The binder covered a mostly uncharged surface on a Kazal-like domain-containing protein from Danaus, running from a loop with an exposed tyrosine, past an asparagine, to the hydrophobic residues at the C-terminus. All structures and binding effects described here were computed, and none was measured in a laboratory.

Target sequence: MRPERSTEAKINFREGKTSTSEEPVKNCVCSKVYDPVCGSNDKSYYNICQLQCENKPGTVHVLHQGNCIPF

Starting binder sequence: QPVFEEMVKEQKIFYNYIFDEFIFLYKSGISISELEKIFLKEKKIFMSLIRKILKENGIDDENIYNTFDRQLDRFMSLLKILLKKLN

A model of the two together, with the target as the first chain:
Amino acid sequence: MRPERSTEAKINFREGKTSTSEEPVKNCVCSKVYDPVCGSNDKSYYNICQLQCENKPGTVHVLHQGNCIPF
Amino acid sequence: QPVFEEMVKEQKIFYNYIFDEFIFLYKSGISISELEKIFLKEKKIFMSLIRKILKENGIDDENIYNTFDRQLDRFMSLLKILLKKLN
């Protein structure tokens, strides 16, 4: 059986698509400017405003610019 | 933002794949120069997937596409630093 992430990751986008697209997101009032950051909770955010909106103050900080990386 | 979450998921799959494979290849004697060539081929395929996702969802925002492109280049730069420390 082929692993989903191996060769198929290149064209397997739709196979990973489920109803999970309905993550519970607070009603954040943020710009739509895409400027991603990686949070200290190992979660990627659309921009810093989204990180600040989704988390209690002082609980998650920006690790670096861009989506999270495995190292 | 379901489209963003989908692209982040695909990028995480791509990063994990490259990370595991490149550590293995490097320890097997494959040079950084050869890994860069492999990465460029894999990046092109991934960026085509990103373009397809954006187009299918009616998103005409080149900033998003270019931001993913820069992220992949930064990822490879950081990975090269990590690999050199393995020696």

The 87-residue minibinder began with helices 1 and 3 against the target. Binder Phe4, Ile64, Thr67 and Phe68 gathered around target Tyr34, whose backbone formed a hydrogen bond with binder Asn63. Binder Gln11 and Gln71 hydrogen-bonded to target Asn67, while binder Tyr15, Phe19, Phe75, Leu78 and Leu79 covered the target's Ile69, Pro70 and Phe71 tail. Each candidate was made from, and compared with, the best design so far, which I call the reference. All mutations were in the binder.

## Candidate 1: V8F

Given V8F, the model expected greatly diminished binding. Val8, on helix 1, had only grazed target Ser44 and Asn67, and with phenylalanine there the binder could no longer be placed reliably on the target. A rigid aromatic ring may have been too bulky for the gap, though there was no dependable structure to confirm that.

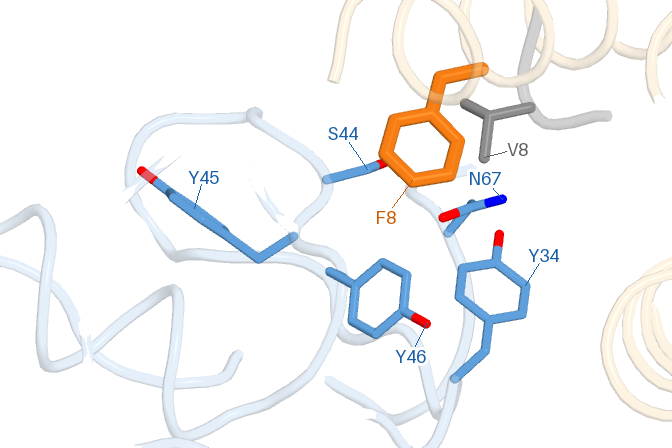
V8F is shown near target Tyr34, Ser44, Tyr45, Tyr46 and Asn67, with the old side chain gray, the new one orange and target residues blue. These views use one predicted model apiece and draw its polar contacts as dashes; the description keeps to bonds found in a majority of the models.

## Candidate 2: I53Y and F75R

Once I53Y and F75R were introduced together, predicted binding fell far below the reference. Ile53 on helix 2 had made no consistent contact with the target, whereas Phe75 on helix 3 had rested against target Ile69, Pro70 and Phe71. The mutant gave no trustworthy bound arrangement. A charged arginine plausibly suited that greasy tail poorly, but the tyrosine could also have disturbed the binder's own fold, so neither mutation could be blamed alone.

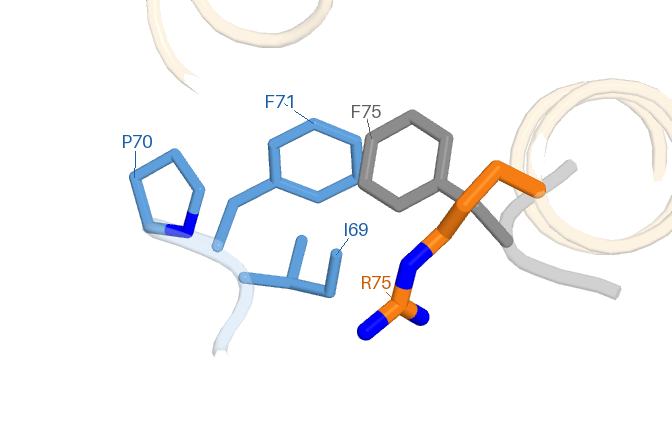
F75R is shown with target Ile69, Pro70 and Phe71.

## Candidate 3: F75Y

In the model, F75Y left the binder about as sticky toward the target as before. Tyr75 still met target Ile69 and Phe71 but no longer Pro70, and as the binder moved, its Leu79 lost touch with target Phe71. Keeping the aromatic ring apparently preserved enough of the fit, while the hydroxyl brought no evident benefit. The starting design remained the reference.

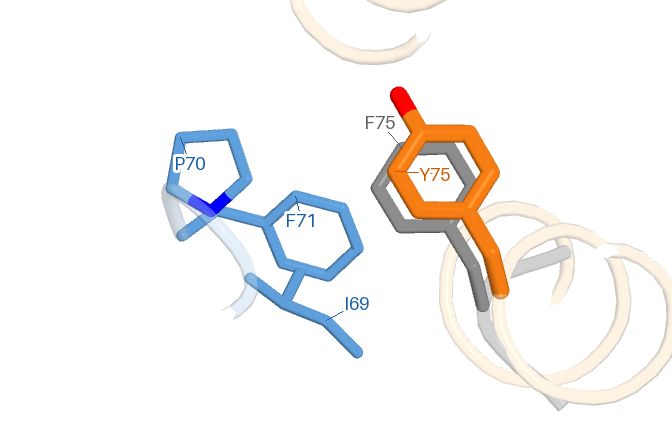
F75Y is shown alongside target Ile69, Pro70 and Phe71.

## Candidate 4: V8I

With V8I, the model expected weaker binding, and the mutation was dropped. Isoleucine made real contact with target Ser44 and Asn67, which valine had only brushed, so the contacts did not explain the decline. Isoleucine branches right next to the backbone, and perhaps that left its extra carbon awkwardly placed.

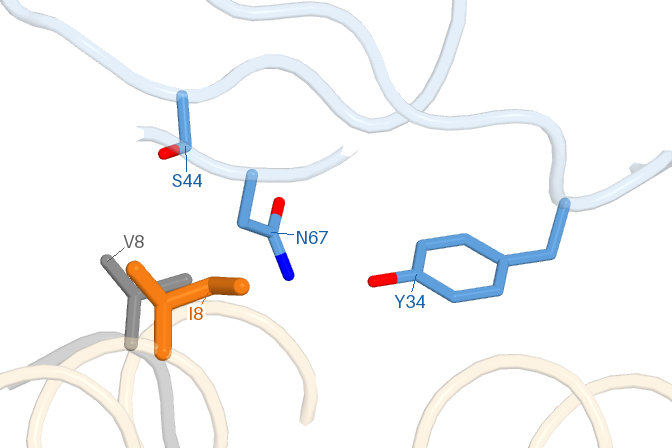
V8I is shown with target Tyr34, Ser44 and Asn67.

## Candidate 5: V8L

With V8L in place, binding was expected to increase, and this candidate became the reference. Leu8 settled against target Ser44 and Asn67, and the binder adjusted its position. Isoleucine had reached the same partners with the same volume, so the difference probably came from shape. Leucine branches farther from the backbone and sits more comfortably in a helix, and it may have filled the gap without the bulk of phenylalanine.

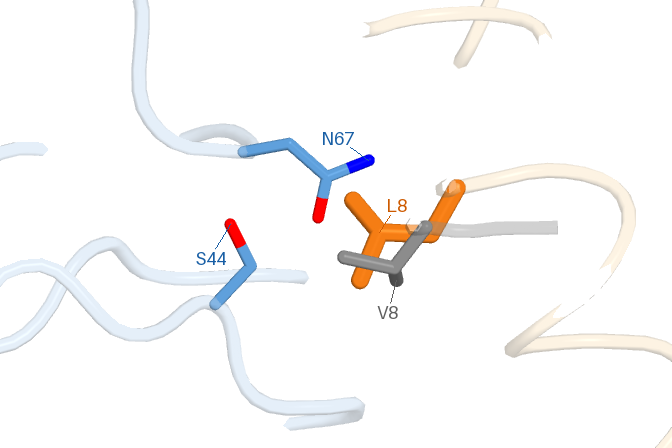
V8L is shown beside target Ser44 and Asn67.

## Candidate 6: F19K and L82K

Together, F19K and L82K made the binder stickier in the prediction, and both were carried forward. Lys19 on helix 1 kept phenylalanine's contacts with target Pro70 and Phe71, and Lys82 on helix 3 kept leucine's contact with Phe71. The binder also repositioned: its Asn16 reached target Pro70 and its Tyr17 reached target Pro3, while its Phe75 let go of Pro70.

Lysine can lay its hydrocarbon stem against a ring while leaving its charge in water, which may have suited the edge of this patch. The charges might also have complemented the carboxylate at the end of the target chain. Neither lysine was tested alone, so the gain belonged to the pair.

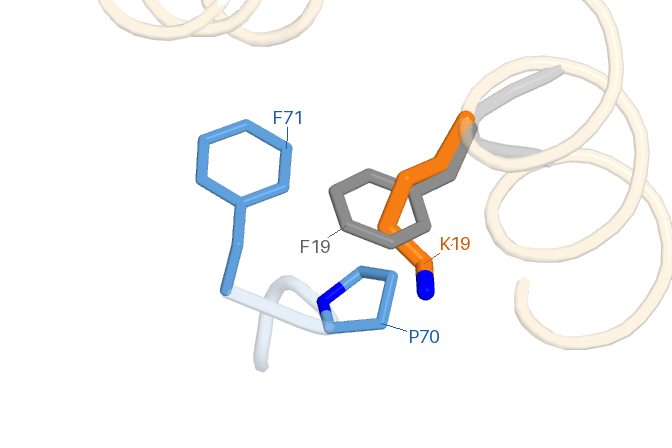
F19K is shown with target Pro70 and Phe71, the old binder laid onto the new pose.

## Candidate 7: F68W

Given F68W, the model expected diminished binding, so the reference stood. Phe68 on helix 3 had leaned against target Tyr34, and tryptophan did the same while adding a hydrogen bond to it. However, the binder shifted, its Asn63 lost the hydrogen bond to the Tyr34 backbone, and its Gln11 no longer packed against target Asn67. The larger ring seemed to have won its new bond at the expense of its neighbors.

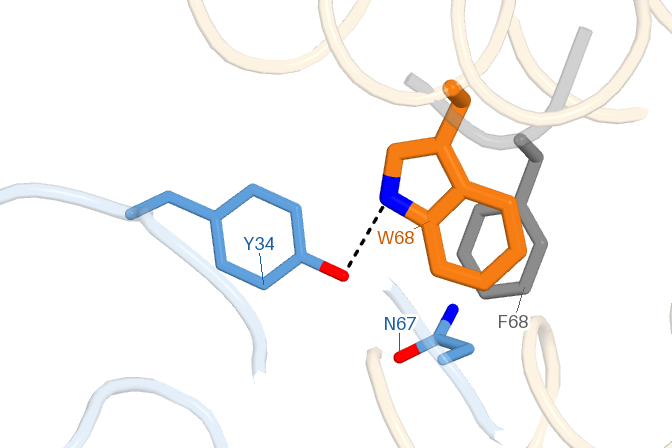
F68W is shown with target Tyr34 and Asn67.

## Candidate 8: L79W

Once Leu79 was replaced through L79W, predicted binding dropped below the reference. Tryptophan on helix 3 touched target Phe71, just as leucine had. Binder Phe4 picked up target Tyr45, but binder Lys19 lost Phe71 and binder Tyr17 lost Pro3. The bulky indole may have crowded a terminal phenylalanine that was already well surrounded, and it was not kept.

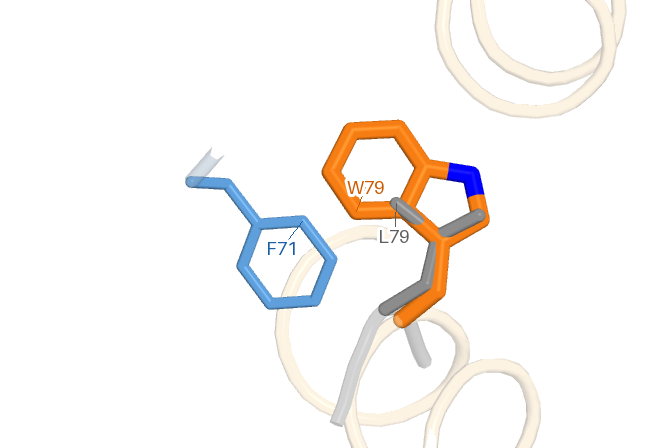
L79W is shown next to target Phe71.

## Candidate 9: I13L

The I13L mutation made the modelled binder neither more nor less sticky, and it was not adopted. Although Ile13 on helix 1 had touched target Ala9 in the starting design, it had no lasting partner in the current reference, and leucine found none either. The binder moved and its Tyr17 left target Pro3, which suggested that this contact contributed little.

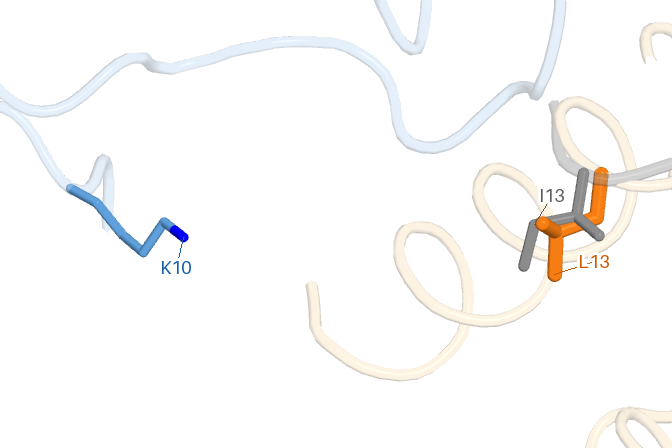
I13L is shown with target Lys10.

## Candidate 10: Q11M and Y17E

With Q11M and Y17E, both on helix 1, the model expected much weaker binding. Met11 stayed against target Asn67 but could not make glutamine's hydrogen bond, and binder Leu8 lost its contact with Asn67 too. Glu17 gave up tyrosine's contact with target Pro3. Since the Pro3 contact had vanished harmlessly in the previous candidate, the changes around Asn67 were the likelier cause, but the new negative charge could not be ruled out. Neither mutation was kept.

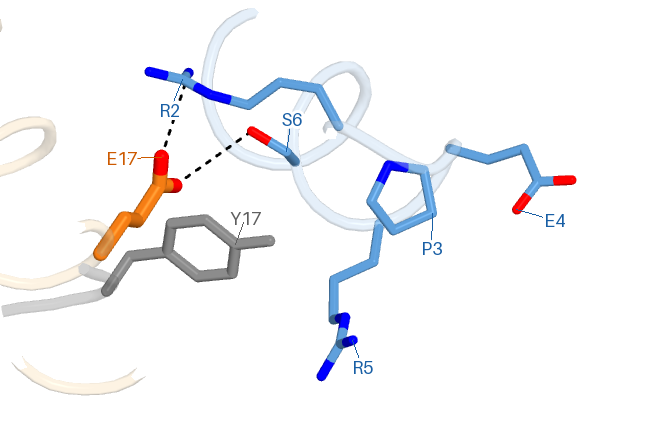
Y17E is shown with target Arg2, Pro3, Glu4, Arg5 and Ser6.

## Candidate 11: E21K

After E21K, binding was expected to stay roughly level, and the reference did not change. Neither glutamate nor lysine at this helix 1 position engaged the target consistently, which probably explained why reversing the charge mattered so little. The binder did shift, separating its Tyr17 from target Pro3 and its Lys19 from target Pro70, at no clear net cost.

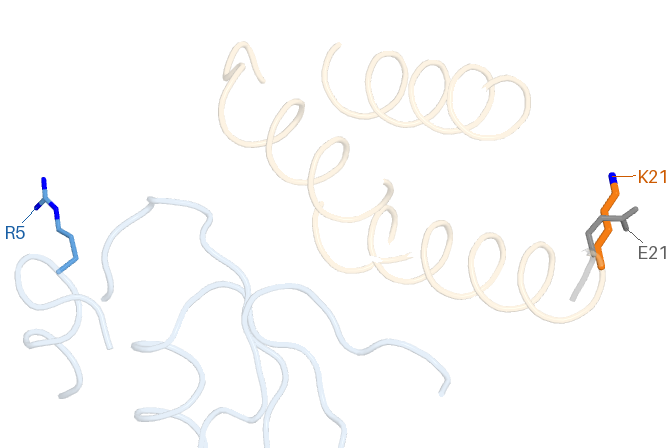
E21K is shown with target Arg5.

## Candidate 12: Q71M

In the prediction, Q71M rendered the binder stickier, and it joined Leu8, Lys19 and Lys82 in the new reference. Gln71 on helix 3 had lain against target Gly66 and Asn67, hydrogen-bonding to both the backbone and side chain of Asn67. Methionine gave up that bonding, kept both neighbors and also reached target Pro36. As the binder resettled, its Gln11 stopped packing against Asn67 but kept its hydrogen bond, and its Tyr17 left target Pro3.

Burying a polar group means stripping away its water, and hydrogen bonds do not always repay that cost. A flexible nonpolar chain extending to the proline ring was apparently the better trade here.

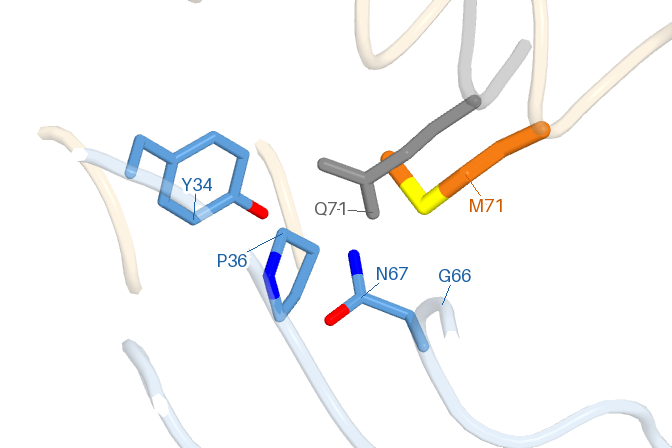
Q71M is shown with target Tyr34, Pro36, Gly66 and Asn67.

## Candidate 13: F68Y

Given F68Y, the model expected essentially unaltered binding, so Phe68 stayed. Tyrosine kept the contact with target Tyr34 and added a hydrogen bond to it. Binder Gln11 regained its packing against target Asn67, while binder Phe4 lost Tyr34. Unlike tryptophan, this smaller ring left the Asn63 hydrogen bond intact, which may be why it was tolerated. With neither ring did the added bond bring a predicted gain.

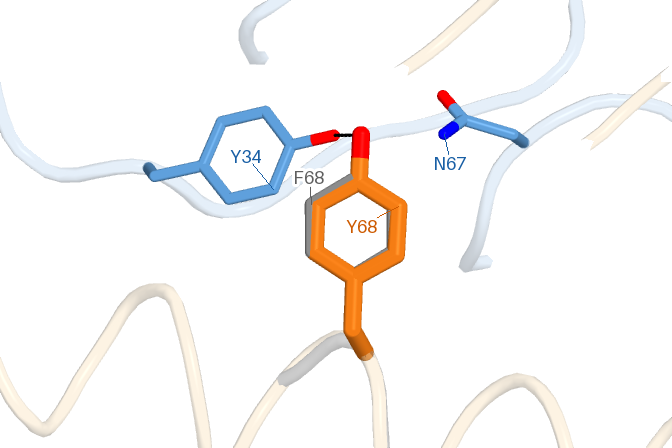
F68Y is shown with target Tyr34 and Asn67, the old binder laid onto the new pose.

## Candidate 14: Y15F

Once Y15F was made, predicted binding decreased sharply, and the mutation was discarded. Tyr15 on helix 1 had spanned target Ile69 and Pro70, whereas phenylalanine held only Pro70. The binder moved, bringing its Gln11 against target Asn67 and its Phe75 against Pro70, but these did not compensate. The hydroxyl may have helped seat the ring, although no hydrogen bond had been seen for it, and the contacts hardly accounted for so large a drop.

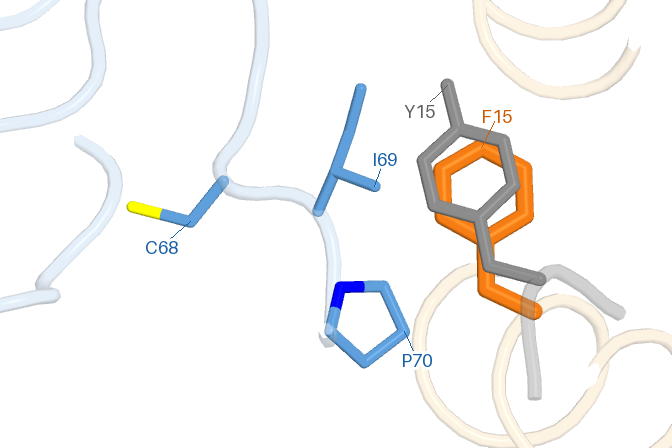
Y15F is shown with target Cys68, Ile69 and Pro70.

## Candidate 15: N63P and R74W

The pair N63P and R74W, both on helix 3, left the modelled binder less sticky and was not kept. Pro63 lost asparagine's hydrogen bond to the backbone of target Tyr34 and made no lasting contact in its place. Arg74 had only skimmed target His64 and Gln65, while Trp74 lay against His64 and Ile69. The binder shifted, and its Gln11 packed against target Asn67 again. Losing the backbone bond, which F68W had also broken, may have outweighed the new contacts, but the two mutations were never separated.

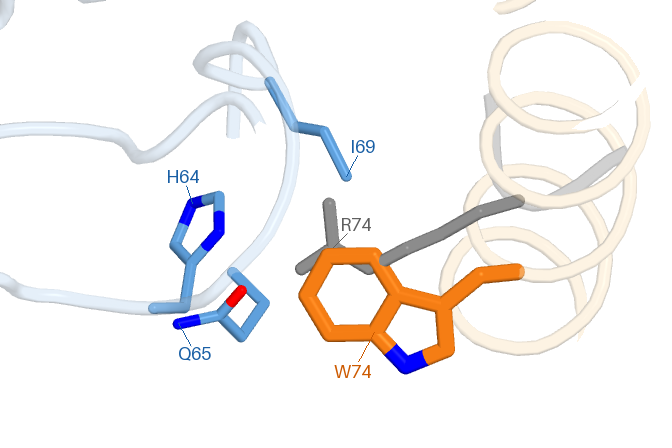
R74W is shown with target His64, Gln65 and Ile69.

## Candidate 16: E10K

With E10K, the model expected greatly reduced binding, and the reference was retained. Glu10 on helix 1 had no regular target partner, while Lys10 touched target Ile11. In the altered complex, binder Phe14 met target Thr7, and binder Tyr17 met target Thr7 and Lys10. These added contacts did not explain the loss. They all involved the target's N-terminal stretch, so the charge reversal may have encouraged a less favorable arrangement there.

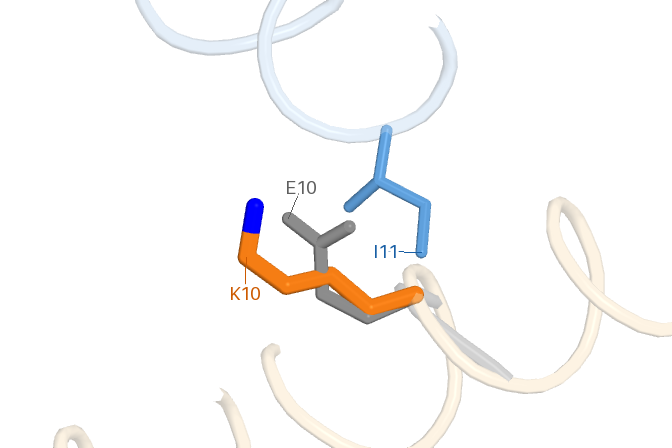
E10K is shown with target Ile11, the old binder laid onto the new pose.

## What the predictions favored

The best design overall was candidate 12, carrying V8L, F19K, Q71M and L82K. It was predicted to bind far better than the starting design, with a confidently modelled interface.

Final binder sequence: QPVFEEMLKEQKIFYNYIKDEFIFLYKSGISISELEKIFLKEKKIFMSLIRKILKENGIDDENIYNTFDRMLDRFMSLLKIKLKKLN

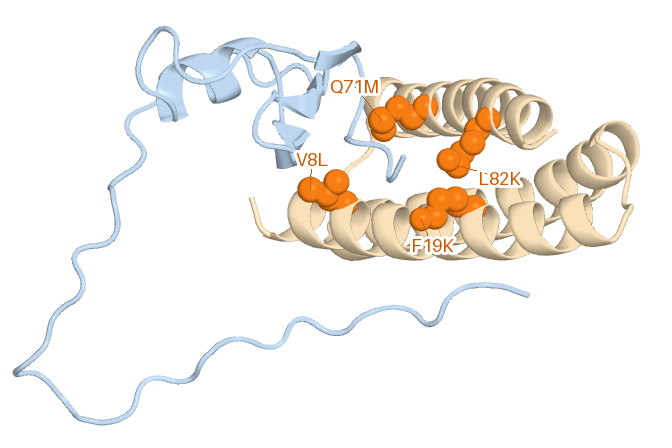
The whole final complex is shown with the target pale blue, the binder pale orange and the side chains that differ from the start as orange spheres.

Around target Tyr34, the predictions favored a cluster of binder Phe4, Ile64, Thr67 and Phe68, with Asn63 bonding to the target backbone. Position 68 accepted a phenylalanine-sized ring, with or without a hydroxyl. Near target Asn67, they favored leucine at binder position 8 and a flexible, nonpolar methionine at 71 reaching target Pro36. Gln11 supplied a hydrogen bond there that looked worth keeping, although it was never changed alone.

Over the target's Ile69, Pro70 and Phe71 tail, the preferred binder had tyrosine at 15, an aromatic ring at 75 and leucines at 78 and 79, bordered by Asn16 and the lysine pair at 19 and 82. Contacts with the target's N-terminal stretch were no dependable route to better predicted binding.

The predictions argued against phenylalanine or isoleucine at binder position 8, tryptophan at 68 or 79, lysine at 10 and removal of the Tyr15 hydroxyl. Arginine at 75, methionine at 11 and proline at 63 were suspect, but only as members of unfavorable pairs. Overall, the model favored side chains shaped to fit this surface over extra bulk or extra hydrogen bonds.